Q: The target is a bacterial FAD-binding oxidoreductase, with this sequence: MELADFKSDGCSLFVDGTFENPELWKECCIRHDIAYWRGGTEKEREKADLVFKSCIEKKTGNAELAELMYKAVRTGGEPYFPTWYRWGYGWSIGRGYRALSPAEEQMVKSKLREYERKFPDKGN

The starting design is a 70-residue minibinder: QSKKEIREEYDALKEQFEENREKHLKRIEEEAAENLDEDDREEFAEEEKDKFNDMYDEMIEEIDEMAKRH

Predicted starting complex, target first:
Amino acid sequence: MELADFKSDGCSLFVDGTFENPELWKECCIRHDIAYWRGGTEKEREKADLVFKSCIEKKTGNAELAELMYKAVRTGGEPYFPTWYRWGYGWSIGRGYRALSPAEEQMVKSKLREYERKFPDKGN
Amino acid sequence: QSKKEIREEYDALKEQFEENREKHLKRIEEEAAENLDEDDREEFAEEEKDKFNDMYDEMIEEIDEMAKRH
């Protein structure tokens, strides 16, 4: 049937930043959530997780922390466990790594347009 | 930056992660209660909390090791 509305208030598994910079990597998490909400193939998940790692490293200057957080999303994000942070969480449980059809891609674009309209101060 | 200041930064990060852990453990219970019937709730919640805690324990331990290396 359908794709849930996209919602993200930041990181699903982590804090959004440090005590001194409490939203230091929140943007990295929101972008990662978009990919996870959308779902797709296993290769797309690998790419999304690597992009997340790179984003954390750029924000923090800390490759060890980026690797740590990357390992966590690789372990915690598999599509077959019914969590709110699983790969493909915008769709029903059981989708796995099925690629998006052209119609599903249009649904994703429409939902993201709605999200951006409601929250236009997001830095993109 | 002194070794003491670096250690304090990692200690503060650990505390933030621990507070976040408690928040997520509560959310796992809430999601199970809202989305699963009574027979499945306990199994899901316990299994997911165990996995989440194992992941978090490993992360906290690695942060400690990072602090010691500095």
């Amino acid at each position: 049937m359908e794709l849930a509305d996209f919602k993200s208030d930041g990181c699903s598994l982590f804090v959004d930043g440090t005590f001194e910079n409490p939203e230091l990597w929140k943007e990295c998490c929101i972008r990662h959530d978009i990919a996870y909400w959308r779902g797709g193939t296993e290769k797309e998940r690998e790419k999304a997780d690597l992009v997340f790692k790179s984003c954390i490293e750029k924000k923090t200057g800390n490759a060890e922390l980026a690797e740590l957080m990357y390992k966590a999303v690789r372990t915690g994000g598999e599509p077959y466990f019914p969590t709110w942070y699983r790969w493909g969480y915008g769709w029903s449980i059981g989708r796995g790594y099925r690629a998006l059809s052209p119609a599903e891609e249009q649904m994703v674009k429409s939902k993201l347009r709605e999200y951006e309209r409601k929250f236009p101060d997001k830095g993109n | 930056q002194s070794k003491k200041e670096i250690r304090e930064e990692y200690d503060a990060l650990k505390e933030q992660f621990e507070e976040n852990r408690e928040k997520h453990l509560k959310r796992i219970e809430e999601e199970a209660a809202e989305n699963l019937d009574e027979d499945d709730r306990e199994e899901f919640a316990e299994e997911e909390k165990d996995k989440f805690n194992d992941m978090y324990d490993e992360m906290i331990e690695e942060i400690d090791e990072m602090a010691k290396r500095h």

How does it sit on the target?

A: Every structure and binding outcome here is a prediction, with no measurement behind it. The binder lays two helices across a largely hydrophobic surface. On helix 1, Tyr10 hydrogen-bonds to target Asn62, Phe17 rests on target Phe14 and Val15, and Asn20 and His24 bond to the backbone of that same target loop. Binder Arg27, Ile28 and Glu31 gather around target Trp84. On helix 2, Glu48 bonds to target Tyr85, while Met59, Glu62 and Ile63 meet Leu68 on a target helix. This design is our first template, the running best on which each step builds.

Q: Does I63W make the binder less effective at binding?

A: Yes, it is predicted to be far less effective. Binder Ile63 lies against target Leu68, and with tryptophan there the binder has no reliable placement. The large ring probably cannot fit beside the target helix. The template stays.

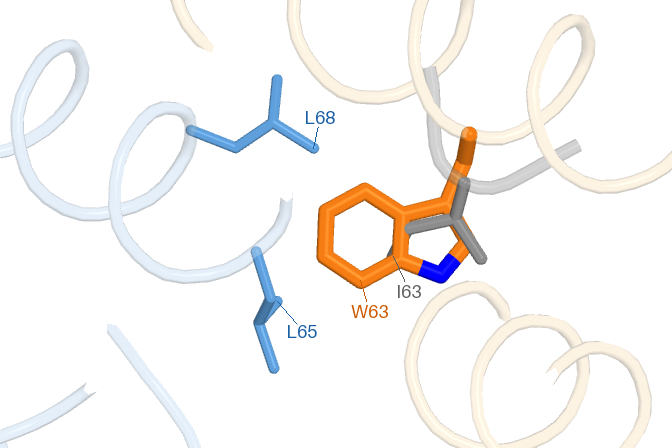
I63W near target Leu65 and Leu68, with the old side chain in gray, the new one in orange and target residues in blue. Throughout, dashed lines are the polar contacts of just the one model drawn; a bond that most other predictions lack is treated as absent in the text.

Q: Do R27L, E47A, M55V and Y56N together improve binding, or are they a liability?

A: They are a predicted liability, so they are dropped. In the template, Arg27 leans on target Trp84, Glu47 grazes target Phe81, Met55 covers target Leu13 and Ala72, and Tyr56 bonds to the backbone of target Leu13. The variant's position is uncertain. Shorter side chains at 55 and 56 may fall short of their partners, but no swap is isolated.

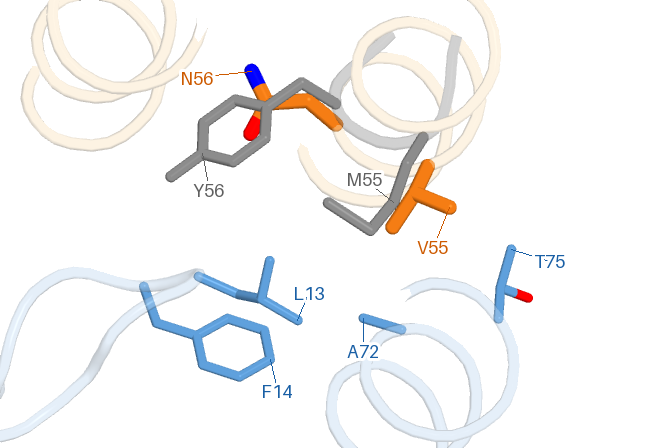
M55V and Y56N beside target Leu13, Phe14, Ala72 and Thr75.

Q: Tell me whether A12Y, F17W and H24N leave binding better or worse than the template's.

A: Better, by prediction, and this becomes the template. All three sit on helix 1. Ala12 has no lasting contact, whereas Tyr12 reaches target Thr18 and Phe19. Trp17 keeps target Phe14 and trades Val15 for Leu65 and Leu68, bridging the target's loop and helix. Asn24 preserves histidine's bond to the backbone of target Ser12. Binder Asn20 also moves its backbone bond from target Leu13 to Val15. The larger aromatics plausibly bury more hydrophobic surface, though the credit belongs to the set.

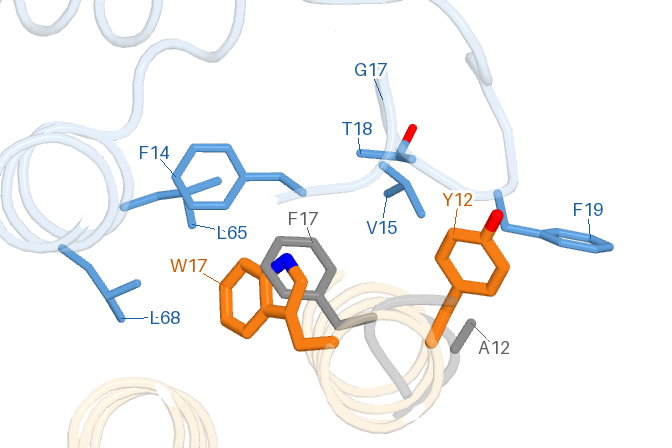
F17W and A12Y among target Phe14, Val15, Thr18, Phe19, Leu65 and Leu68.

Q: With N20V, A32P, I63V and M66E, does the binder hold on any differently?

A: Yes, its modelled hold is far weaker, and the template stays. No dependable arrangement emerges. Beforehand, binder Asn20 bonds to target Val15, Ala32 has no steady partner, Ile63 brushes target Leu68, and Met66 lies on target Glu64 and Leu65. Proline could disrupt helix 1, and glutamate at 66 could repel target Glu64, but these effects cannot be separated.

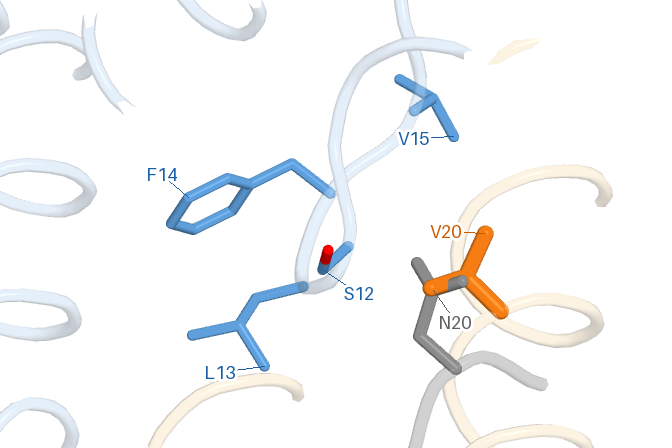
N20V beside target Ser12, Leu13, Phe14 and Val15.

Q: Up, down or flat: how do N20F, N24V, F44L and E62Q affect binding?

A: Flat in the prediction, so none is kept. Binder Phe20 spreads over target Ser12 through Val15, and Val24 touches target Trp84, but both positions give up their bonds to the target backbone. Leu44 grazes target Phe81 instead of Pro82, and Gln62 stays on target Leu68. Added packing, and a new bond from binder Lys51 to the backbone of target Thr75, may offset the losses.

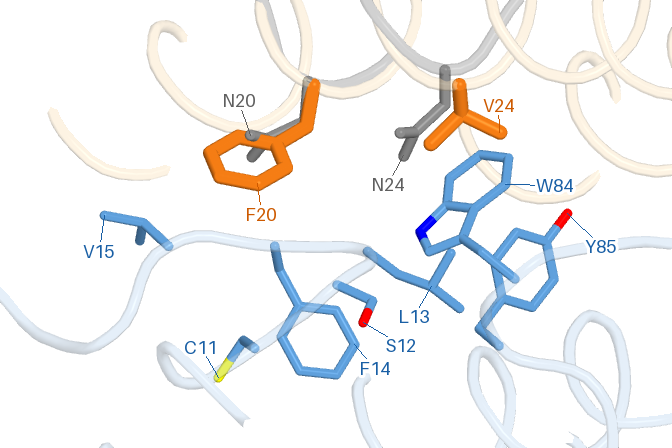
N20F and N24V with target Ser12, Leu13, Phe14, Val15 and Trp84.

Q: Does E47R make the binder less effective?

A: No, it is expected to be about equally effective, and the template stands. Glu47, on helix 2, has no steady partner, and arginine only skims target Phe81, so the charge reversal seems too peripheral to matter.

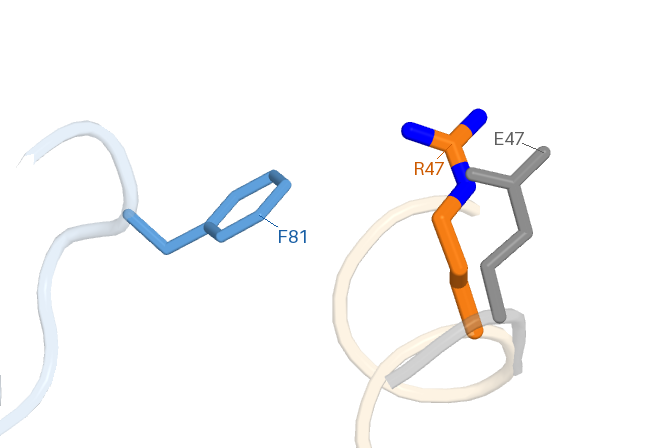
E47R near target Phe81.

Q: Does E31T improve binding, or is it a liability?

A: It improves predicted binding and joins the template. Late in helix 1, Glu31 contacts only target Trp84, while Thr31 meets both Thr83 and Trp84. Binder Phe44 also gains target Thr83, although binder Asn24 and Lys51 lose some packing. A short, uncharged side chain with a methyl group probably nestles better against this loop.

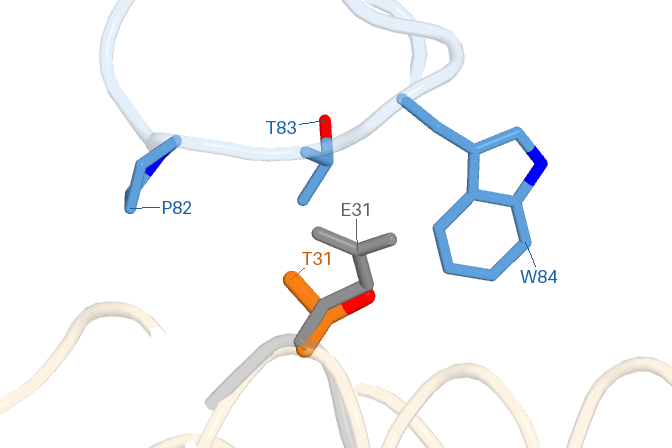
E31T against target Pro82, Thr83 and Trp84.

Q: Do E42K, E47R and I63L leave binding better or worse?

A: Worse, as computed, so the template stays. On helix 2, position 42 remains out of contact, Arg47 picks up target Phe81, and Leu63 sits more fully on target Leu68 than isoleucine does. Those local gains don't explain the decline. Elsewhere, binder Asn20 loses its contact with target Phe14 and its bond to Val15, which may contribute.

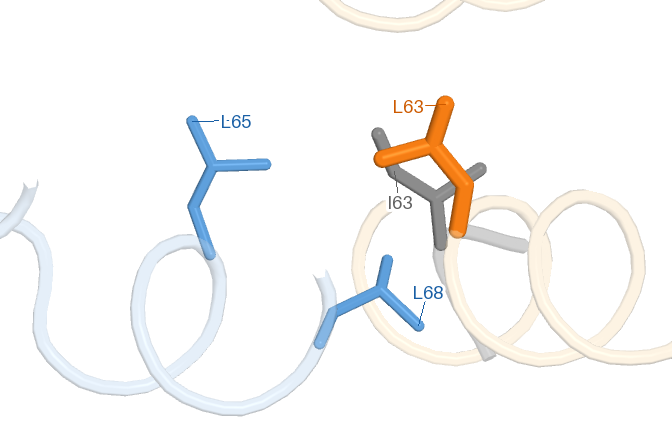
I63L beside target Leu65 and Leu68.

Q: If we bring in E9Y, L36F, E48V and E62R, does the hold change?

A: Yes, the binder is predicted to lose much of its hold, and the swaps are discarded. Binder Glu9 bonds to the backbone of target Phe19 and Glu20, despite the nearby like charge, whereas Tyr9 merely rests on target Thr18. Val48 cannot make glutamate's bond to target Tyr85. Positions 36 and 62 keep target Pro82 and Leu68 respectively, but binder Thr31 leaves target Trp84. The lost hydrogen bonds are plausible causes, though neither swap is tested alone.

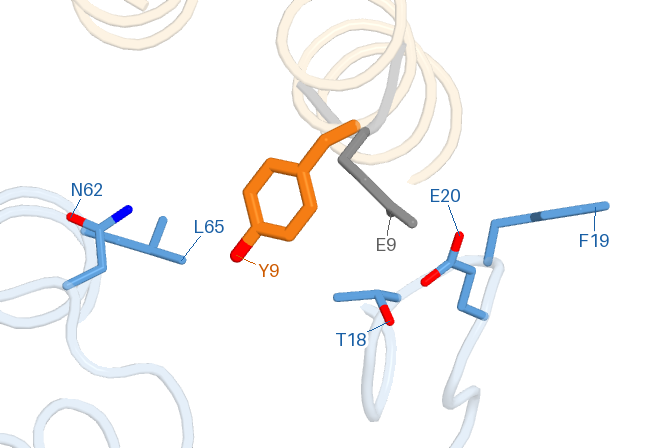
E9Y near target Thr18, Phe19 and Glu20.

Q: Up, down or flat for D11S, M59S, I63L and H70Q?

A: Up, in the prediction, giving a new template. Binder positions 11 and 70 have no steady contact before or after. Ser59 retains target Leu68 but gives up methionine's reach to Phe14, while Leu63 settles onto Leu68. Binder Trp17 gains target Met69. Shrinking residue 59 may make room for its neighbours. However, Leu63 and that Met69 contact also occur in the weaker E42K, E47R and I63L variant, so neither guarantees a gain.

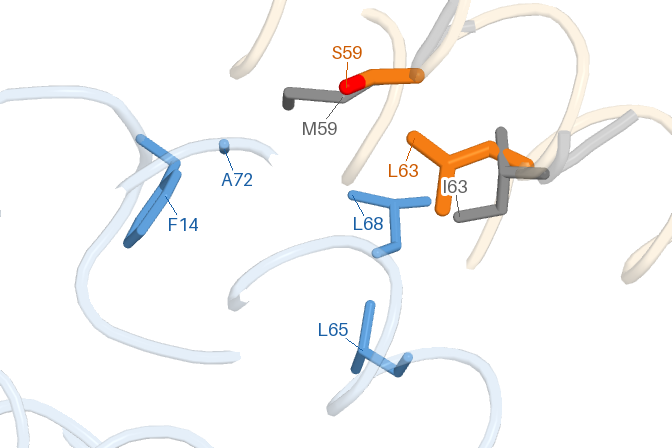
M59S and I63L with target Phe14, Leu65, Leu68 and Ala72.

Q: On this template, does E47R make the binder less effective?

A: No, modelled binding is again about equal, and Glu47 stays. Binder Arg47 adds only a glancing touch on target Phe81, where glutamate makes no steady contact.

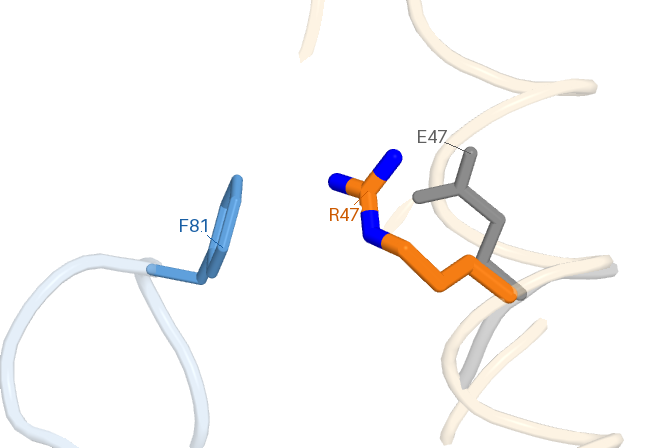
E47R alongside target Phe81.

Q: Are Y10L, T31V, M55T and M66I an improvement or a liability?

A: A large predicted liability, so the template is unchanged. Leucine cannot reproduce binder Tyr10's bond to target Asn62. The other swaps alter Thr31 against target Thr83 and Trp84, Met55 against target Ala72 and Thr75, and Met66 against target Glu64 and Leu65. Beta-branched residues reach less far than methionine and suit helices less well, but the variant cannot be placed reliably, so the cause remains open.

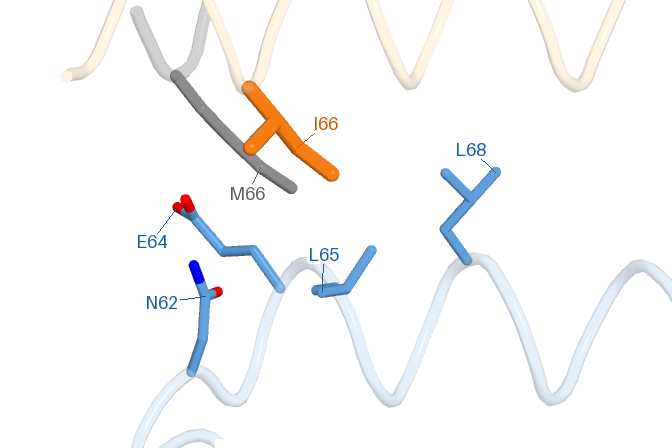
M66I near target Asn62, Glu64, Leu65 and Leu68.

Q: Do D40K, E43A and E62T leave binding better or worse?

A: Neither, as computed binding looks about equal, and they aren't carried forward. Binder positions 40 and 43 stay clear of the target. Glu62 has a salt bridge to target Lys71 in this template, which Thr62 exchanges for contact with target Leu68. That bridge appears replaceable.

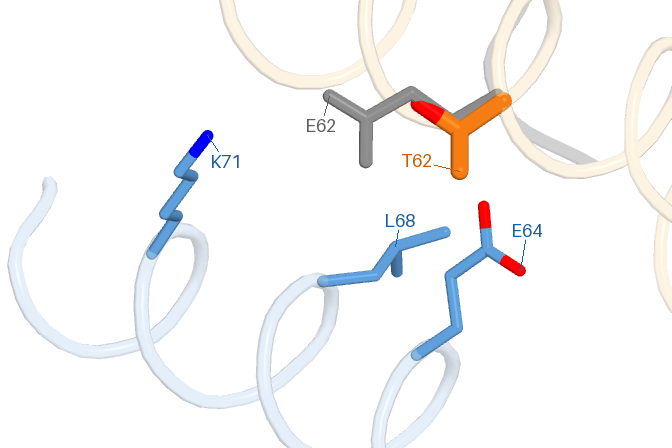
E62T beside target Glu64, Leu68 and Lys71.

Q: With Y10R alone, does the binder hold on any differently?

A: Yes, its predicted hold falls sharply, so Tyr10 stays. Tyrosine bonds to target Asn62, and with arginine no trustworthy complex emerges. Arginine can donate hydrogen bonds too, which suggests that the site needs the rigid ring or tolerates a positive charge poorly.

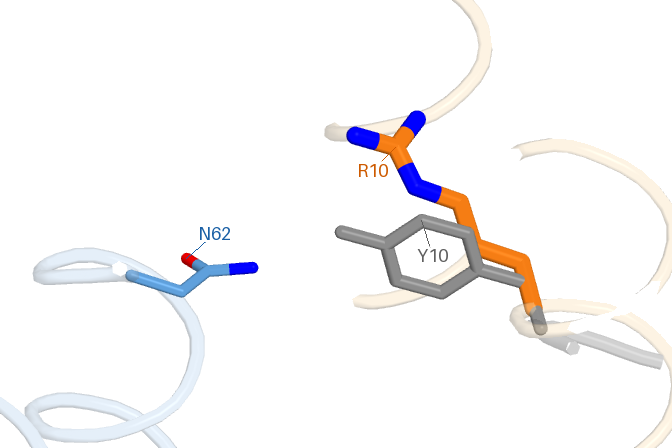
Y10R near target Asn62.

Q: Up, down or flat for N24S?

A: Far down, by prediction, and Asn24 is retained. Binder Asn24 bonds to the backbone of target Ser12, while Ser24 only brushes target Leu13 and Trp84. Binder Thr31 loses Trp84 too. Serine is probably too short to make the bond. Valine also lacks it in the earlier neutral step, but there it packs against Trp84 and comes with Phe20, which may compensate.

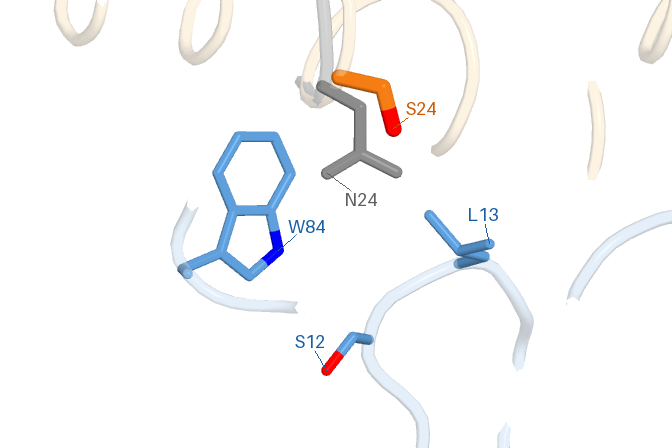
N24S among target Ser12, Leu13 and Trp84.

Q: Does N20V alone make the binder less effective?

A: No, it is predicted to be about as effective, and the template stays. Binder Asn20 now lies against target Leu13 and Phe14 without a hydrogen bond, and valine does the same, while binder Trp17 gains target Trp25. This hints that the other swaps drive the earlier loss involving N20V, although Asn20 still has its bond in that template.

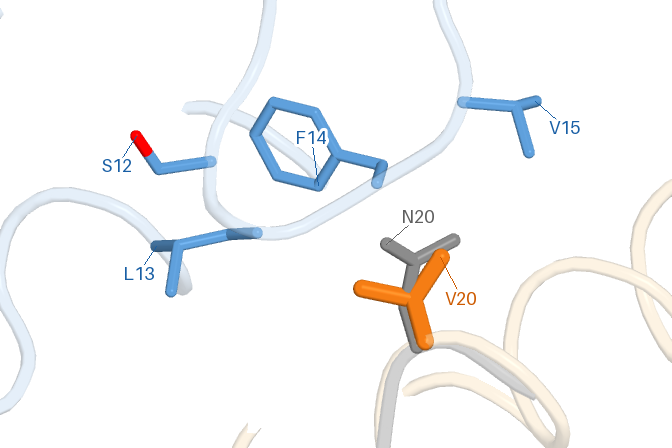
N20V with target Ser12, Leu13, Phe14 and Val15.

Q: Which design comes out best overall?

A: The one carrying D11S, A12Y, F17W, H24N, E31T, M59S, I63L and H70Q. It has a confidently modelled interface and is predicted to bind far better than the start: QSKKEIREEYSYLKEQWEENREKNLKRIEETAAENLDEDDREEFAEEEKDKFNDMYDESIEELDEMAKRQ

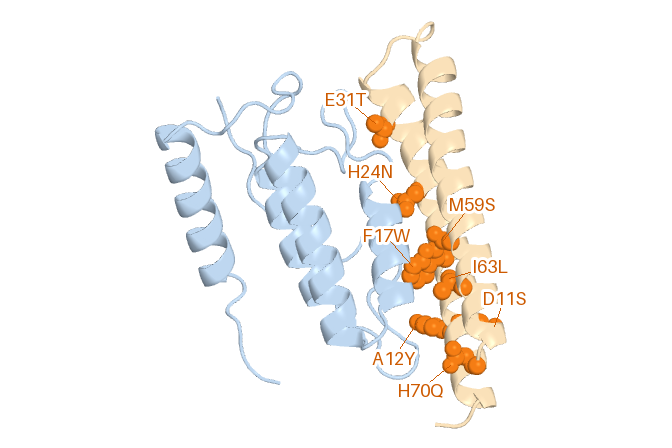
The whole final complex, with the target in pale blue, the binder in pale orange and side chains that differ from the start as orange spheres.

Q: What does this target want from a binder?

A: The predictions favor aromatics on helix 1, with Tyr12 over target Thr18 and Phe19, and Trp17 among target Phe14, Val15, Leu68 and Met69, though their benefit is seen only in a group. Single swaps support Tyr10 for bonding to target Asn62, Asn24 for reaching the backbone of target Ser12, and compact Thr31 against target Thr83 and Trp84.

On helix 2, grouped swaps favor small Ser59 with Leu63 at target Leu68. More tentatively, they favor keeping binder Met55 and Met66 for packing, and Glu48, Tyr56 and helix 1's Glu9 for hydrogen bonds. Binder positions 20, 47 and 62 look more tolerant. The predictions argue against tryptophan at 63, arginine at 10 and serine at 24, and less directly against proline within helix 1 or an acidic residue facing target Glu64.